# A nanobody against a Mucilaginibacter Zn-ribbon protein

A lysine stands on one strand of the target, ringed in the starting complex by the binder's tyrosine, asparagine, aspartate and glutamate side chains. Beside it lies a stretch of sheet bearing leucines and a tyrosine, bordered by charged loops. The target is a DUF2116 family Zn-ribbon domain-containing protein from Mucilaginibacter, possibly a single domain of it, and the binder is a nanobody.

Target sequence: MIRLTPEENDRKCEECGKGLHGRIDQRFCNDLCRNDYNRKKRLFEKSIEPPFIRQVINVIRRNHKILERYNDGSDNRLVSRQELIERGFSFKFFTSIYQTQKGDIYHYVFDYGWLATESGKILLVRKIEQADI

Starting nanobody: EVQLVESGGGLVQAGGSLRLSCAASGFTVDSYAMYWYRQAPGKEREWVAAILRDGNTYYADSVKGRFTISRDNSKNTVYLQMNSLKPEDTAVYYCNVDVKSSGGETTEYWGQGTQVTVSS

The predicted pose of the binder on its target:
Amino acid sequence: MIRLTPEENDRKCEECGKGLHGRIDQRFCNDLCRNDYNRKKRLFEKSIEPPFIRQVINVIRRNHKILERYNDGSDNRLVSRQELIERGFSFKFFTSIYQTQKGDIYHYVFDYGWLATESGKILLVRKIEQADI
Amino acid sequence: EVQLVESGGGLVQAGGSLRLSCAASGFTVDSYAMYWYRQAPGKEREWVAAILRDGNTYYADSVKGRFTISRDNSKNTVYLQMNSLKPEDTAVYYCNVDVKSSGGETTEYWGQGTQVTVSS
Repeated sequence: MIRLTPEENDRKCEECGKGLHGRIDQRFCNDLCRNDYNRKKRLFEKSIEPPFIRQVINVIRRNHKILERYNDGSDNRLVSRQELIERGFSFKFFTSIYQTQKGDIYHYVFDYGWLATESGKILLVRKIEQADI
Repeated sequence: EVQLVESGGGLVQAGGSLRLSCAASGFTVDSYAMYWYRQAPGKEREWVAAILRDGNTYYADSVKGRFTISRDNSKNTVYLQMNSLKPEDTAVYYCNVDVKSSGGETTEYWGQGTQVTVSS
């Protein structure tokens, strides 16, 4: 009965998955696999964004989902700031704004928006055009 | 001193109309968002309408298309025109504003309310 040692008996090419029968430090069955692996790795490393970019995108998606649940069509809502905070809404991140002549600033996550008035009152609105590129 | 005085409530038949007034003093009505709320017996006070500093107006679903909020800056007064009234609109109607003091603190003010009763 052959004694199994974990890595030496289960070693596979890191690119194609075929079994490796050479030295313990062998990672690829040939130069073509090594070259393909390294090319894919370089392309992947160029595509990696800092973690906070995906995290912010996820916050924006969550904000949109929260506001969507308040809107049953095109109707407006007046809610408290605290209620939105309790649902996990973040006022820090948005996709666009609209500023009125008197200086009121509507913030939007795509087509759903909010205006904070005094005393923590939040007016929820929708403007489809704010999602346009 | 900030003060809000509502008037114009009364008894009206279903399908009728009323106009409520909110005379303001101690601030100008176009300097802050102004609100109408209502409270029916045994129920929580609920938001009805808002008019923002820039004149944009917003309404609760239950009154949209029937009620119109407006203001007259020369009279320092906010109005609520109520058309196609329903028995469900029966409530005390309140005018509301949040005013920012010179110290940066915001104080919420309410009028005393005006009764609207819609008979079927």

All structures and binding outcomes here are computed, not measured. Residues are numbered sequentially along each chain, without an antibody numbering scheme. Each variant is built on and compared with the template, the best design up to that point.

## The sheet and its rim

The first replacement is A33F, in CDR1, where the alanine only grazes target T117. The variant's predicted grip on the target tightens. The phenylalanine lies against target D104, L115 and T117, and binder L52 gains contact with target L123. Filling spare room over the sheet probably outweighs the loss of a hydrogen bond from binder Y35 to target T117. A33F enters the template.

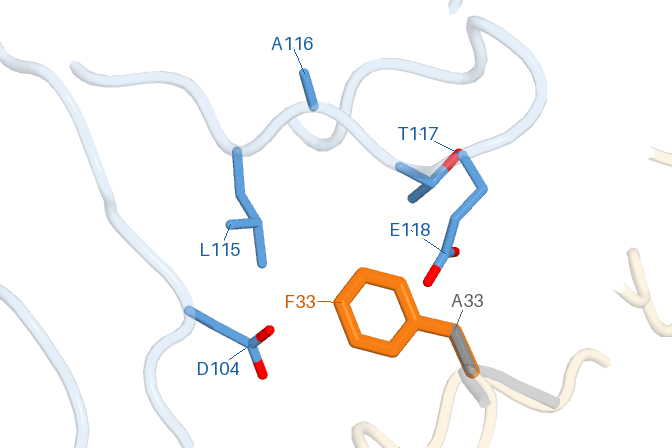
A33F near target D104, L115 and T117, with the old side chain gray, the new one orange and target residues blue. Throughout, dashed lines are the polar contacts of just the one model drawn; only those that persist from model to model count as bonds in the text.

Y58H alters a CDR2 tyrosine that hydrogen-bonds to target Y106 and rests against it and target N76, L123 and V125. Relative to the template, it seems to leave predicted complex formation unaffected. Histidine keeps these contacts except for N76. Binder D61 gains a salt bridge to target R77, while binder R53 loses its hydrogen bond to the target K102 backbone, and these changes may offset each other. The tyrosine stays.

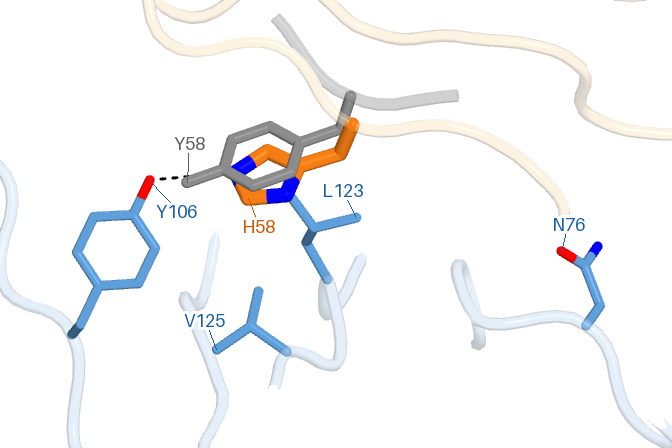
Y58H with target N76, Y106, L123 and V125.

In CDR3, D98Y replaces an aspartate that hydrogen-bonds to target S119 and forms a salt bridge with target K121. Against the template, the variant loses on predicted affinity. The tyrosine touches S119 but makes neither polar bond, and binder Y35 loses contact with target K121, as do binder W47 and Y58 with target N76. The bulky ring may disturb how the nanobody sits, and it is not kept.

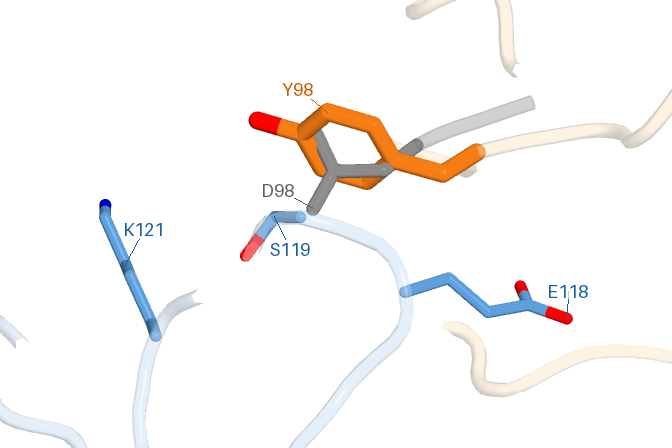
D98Y with target E118, S119 and K121.

L52I reshapes a CDR2 side chain that lies on target L115 and L123. Applied to the template, it yields what is predicted to be a tighter binder. Isoleucine retains L115 and exchanges L123 for target Y106. The two side chains are equal in size and both nonpolar, so branching nearer the backbone presumably fits this surface better. L52I joins A33F in the template.

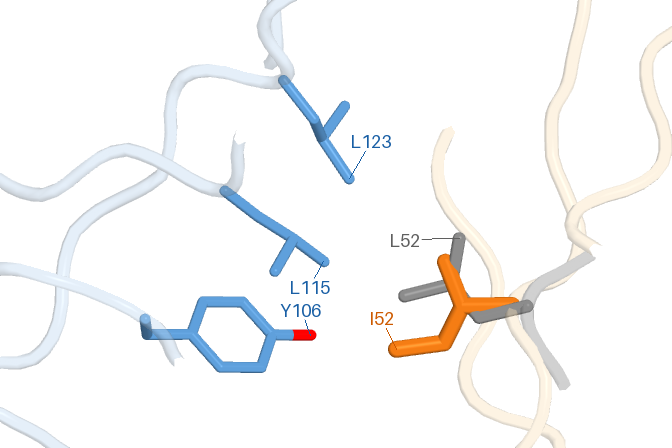
L52I with target Y106, L115 and L123.

Y35R replaces the CDR1 tyrosine that leans on target L78 and K121. With this change, the target is expected to find the nanobody a far looser partner. No reliable binding arrangement emerges, so new contacts cannot be described. A plausible cause is that arginine removes a flat packing surface and brings positive charge close to the target lysine. Y35 is retained.

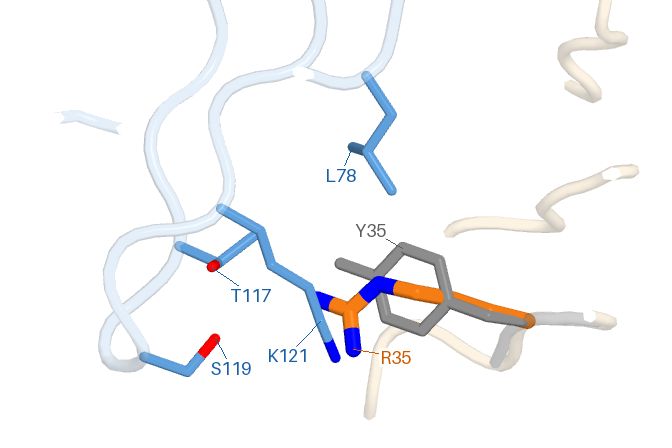
Y35R, laid onto the template's pose, with target L78, T117, S119 and K121.

Y58L removes the tyrosine that, in the present template, touches target N76, L123 and V125 and hydrogen-bonds to target Y106. The modelled grip loosens sharply, and the variant cannot be placed on the target with confidence. Leucine has neither an aromatic ring nor a hydrogen-bonding group. Tyrosine and histidine have both, which suggests that the position needs one or both features. The template stands.

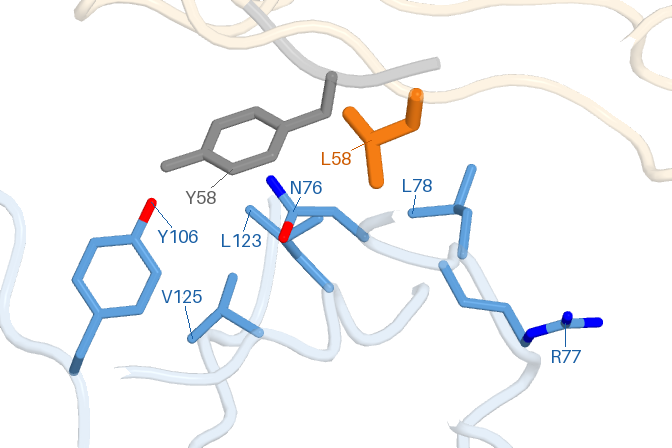
Y58L with target N76, R77, L78, Y106, L123 and V125.

## CDR2 and CDR3 around the site

R53K changes a CDR2 arginine that forms a salt bridge with target D104 and lies along target K102, hydrogen-bonding to its backbone. The replacement appears to leave predicted complex formation as it was. Lysine gives up K102 but keeps the salt bridge and adds a backbone hydrogen bond with D104, while binder N56 gains a hydrogen bond to target Y106. Either positive side chain seems able to serve here. The arginine stays.

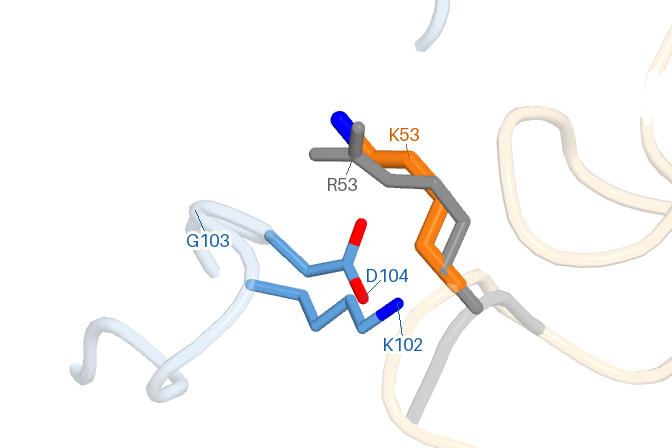
R53K with target K102, G103 and D104.

Y58H is next made on the template that carries I52, again replacing the tyrosine that bonds to target Y106 and touches target N76, L123 and V125. This variant wins on predicted affinity. Histidine holds the hydrogen bond and lies against Y106 and L123, while binder F33 and A50 both gain contact with target L123.

The salt bridge from binder D61 to target R77 appears in both Y58H variants, so it cannot alone explain the gain. Their backgrounds differ only at position 52, suggesting that isoleucine and the smaller ring together let the binder settle around target L123. Y58H is carried forward.

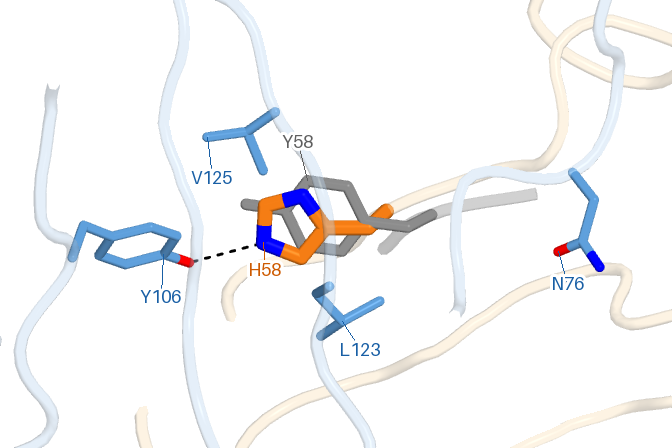
Y58H on the I52 template, with target N76, Y106, L123 and V125.

V99I enlarges a CDR3 residue that has no lasting contact with the target. It yields a binder predicted to be equivalent to the template. Isoleucine does not engage the target either, which probably accounts for the tie, although binder E108 loses its salt bridge to target K121. The valine remains.

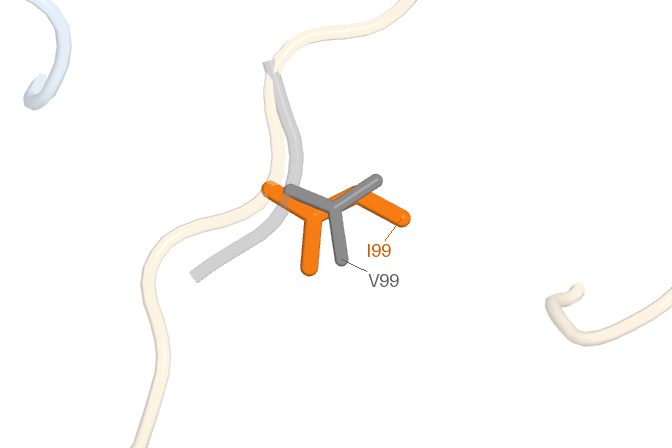
V99I, with no target residue close enough to be drawn.

A50N puts a polar amide in place of a CDR2 alanine that rests on target L123. The target is expected to find this variant an unchanged partner. Asparagine merely brushes L123, binder F33 loses that leucine, and the bridge from binder D61 to target R77 disappears. In exchange, binder H58 touches target N76 and the binder Y59 backbone hydrogen-bonds to it. The trade looks even, and the alanine is kept.

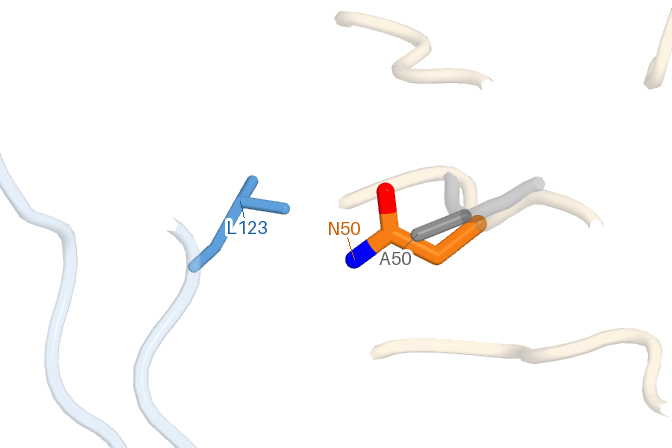
A50N with target L123.

## Polar and charged contacts

R53Q puts a neutral side chain in place of the arginine that engages target K102 and D104. The predicted grip becomes much looser. The nanobody shifts on the target, and glutamine finds no stable partner. Binder D30 loses its backbone hydrogen bond to target K102, and binder T106 leaves target S119. Since lysine is tolerated here, a positive charge facing D104 probably helps fix the binder's orientation. R53 stays.

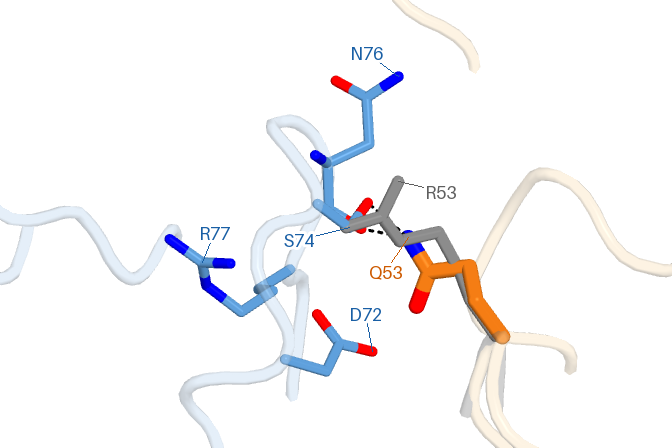
R53Q, with the template laid onto the variant's pose, near target D72, S74, N76 and R77.

D54Q alters a CDR2 aspartate that hydrogen-bonds to target T100 and to the backbone of target Q101 and K102, close to the like charge of target D104. Complex formation is predicted to be about as favorable as before. Glutamine keeps the bonds to the loop backbone and adds a backbone hydrogen bond with D104, but touches T100 without bonding to it. Relief of repulsion may balance the lost bond. The aspartate is retained.

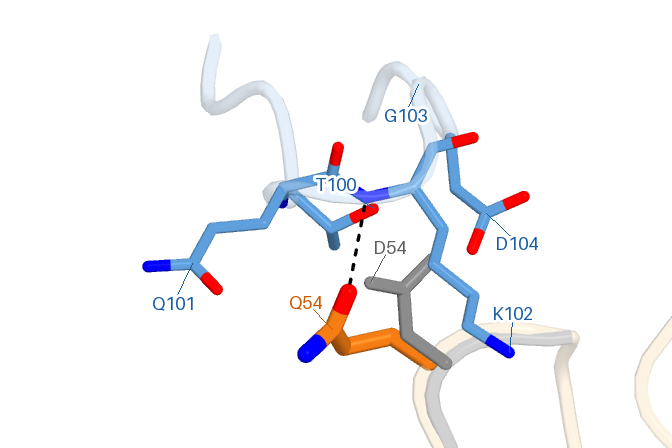
D54Q with target T100, Q101, K102, G103 and D104.

N96D adds negative charge to a CDR3 position that hydrogen-bonds to target K121. The variant ties with the template on predicted affinity. The hydrogen bond becomes a salt bridge, but binder D98 and E108 already pair with this lysine, so another acid may have little to add. N96 stays.

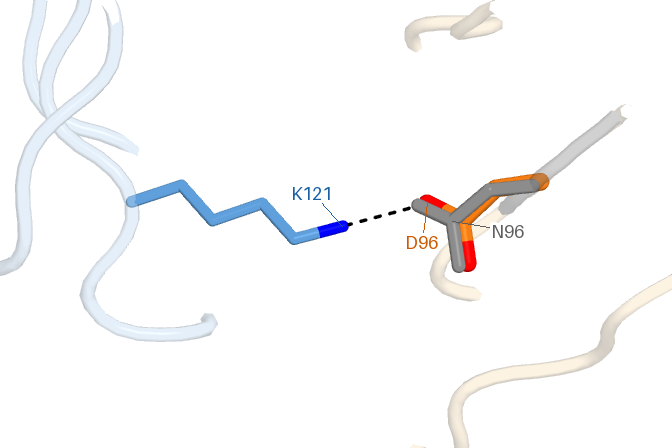
N96D with target K121.

I52Q makes the side chain lying on target Y106 and L115 polar. The result is predicted to be a far looser binder. Glutamine hydrogen-bonds to Y106 but loses the packing against both residues. Binder A50 also parts from target L123, and binder R53 from target K102. The new bond apparently cannot repay the loss of the nonpolar cover that leucine or isoleucine provides, and I52 is kept.

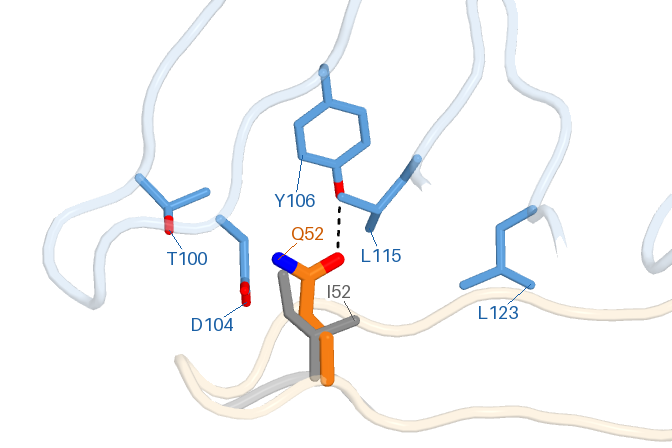
I52Q with target T100, D104, Y106, L115 and L123.

D98N neutralizes the aspartate that bonds to target S119 and K121 while preserving its size. The target is expected to find it a partner much like the template. Asparagine touches S119 without either polar bond, and binder N96 loses its hydrogen bond to target K121. Binder F33 and A50 leave target L123, while F33 gains target E118 and binder H58 gains target V125. Both asparagine and tyrosine forfeit the salt bridge, so bulk is the likelier cause of the D98Y penalty. The template is unchanged.

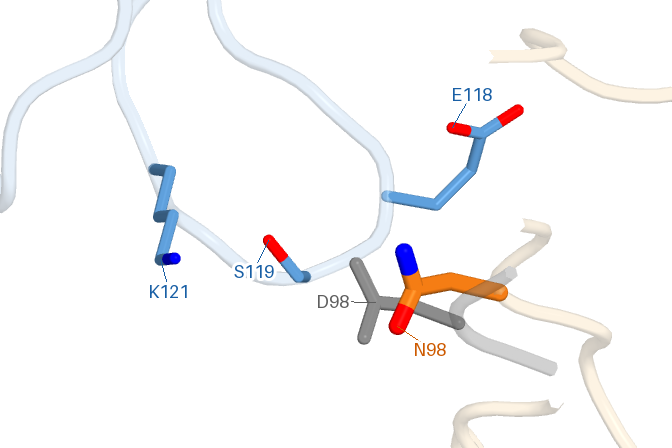
D98N with target E118, S119 and K121.

## The interface as a whole

The best design is A33F/L52I/Y58H. It is predicted to bind far better than the starting nanobody, and its interface is modelled with confidence.

Final nanobody: EVQLVESGGGLVQAGGSLRLSCAASGFTVDSYFMYWYRQAPGKEREWVAAIIRDGNTHYADSVKGRFTISRDNSKNTVYLQMNSLKPEDTAVYYCNVDVKSSGGETTEYWGQGTQVTVSS

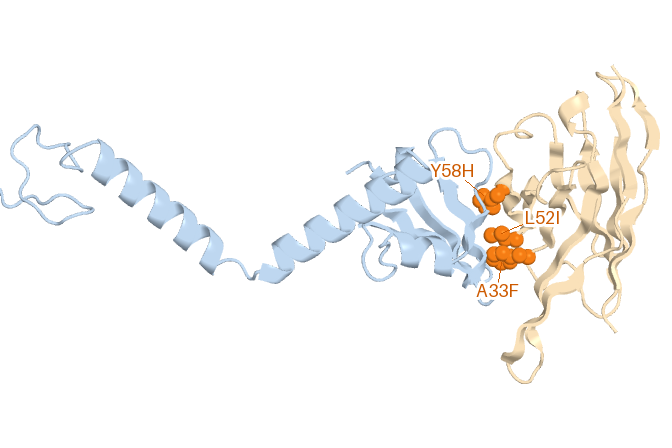
The final complex, with the target pale blue, the binder pale orange and the side chains that differ from the start as orange spheres.

The predictions favor close, largely nonpolar cover over target Y106, L115, T117 and L123, supplied by phenylalanine at binder position 33 and isoleucine at 52. At 58 they favor a ring that can hydrogen-bond to target Y106, with histidine preferred once I52 is present. Binder 53 appears to need arginine or lysine facing target D104, and tyrosine at 35 suits target L78 and K121.

The rim is more forgiving. Binder positions 54, 96 and 98 accept the acids and amides tried, and the modest changes at 50 and 99 make little predicted difference. The predictions argue against glutamine at 52 or 53, leucine at 58, arginine at 35 and a bulky ring at 98.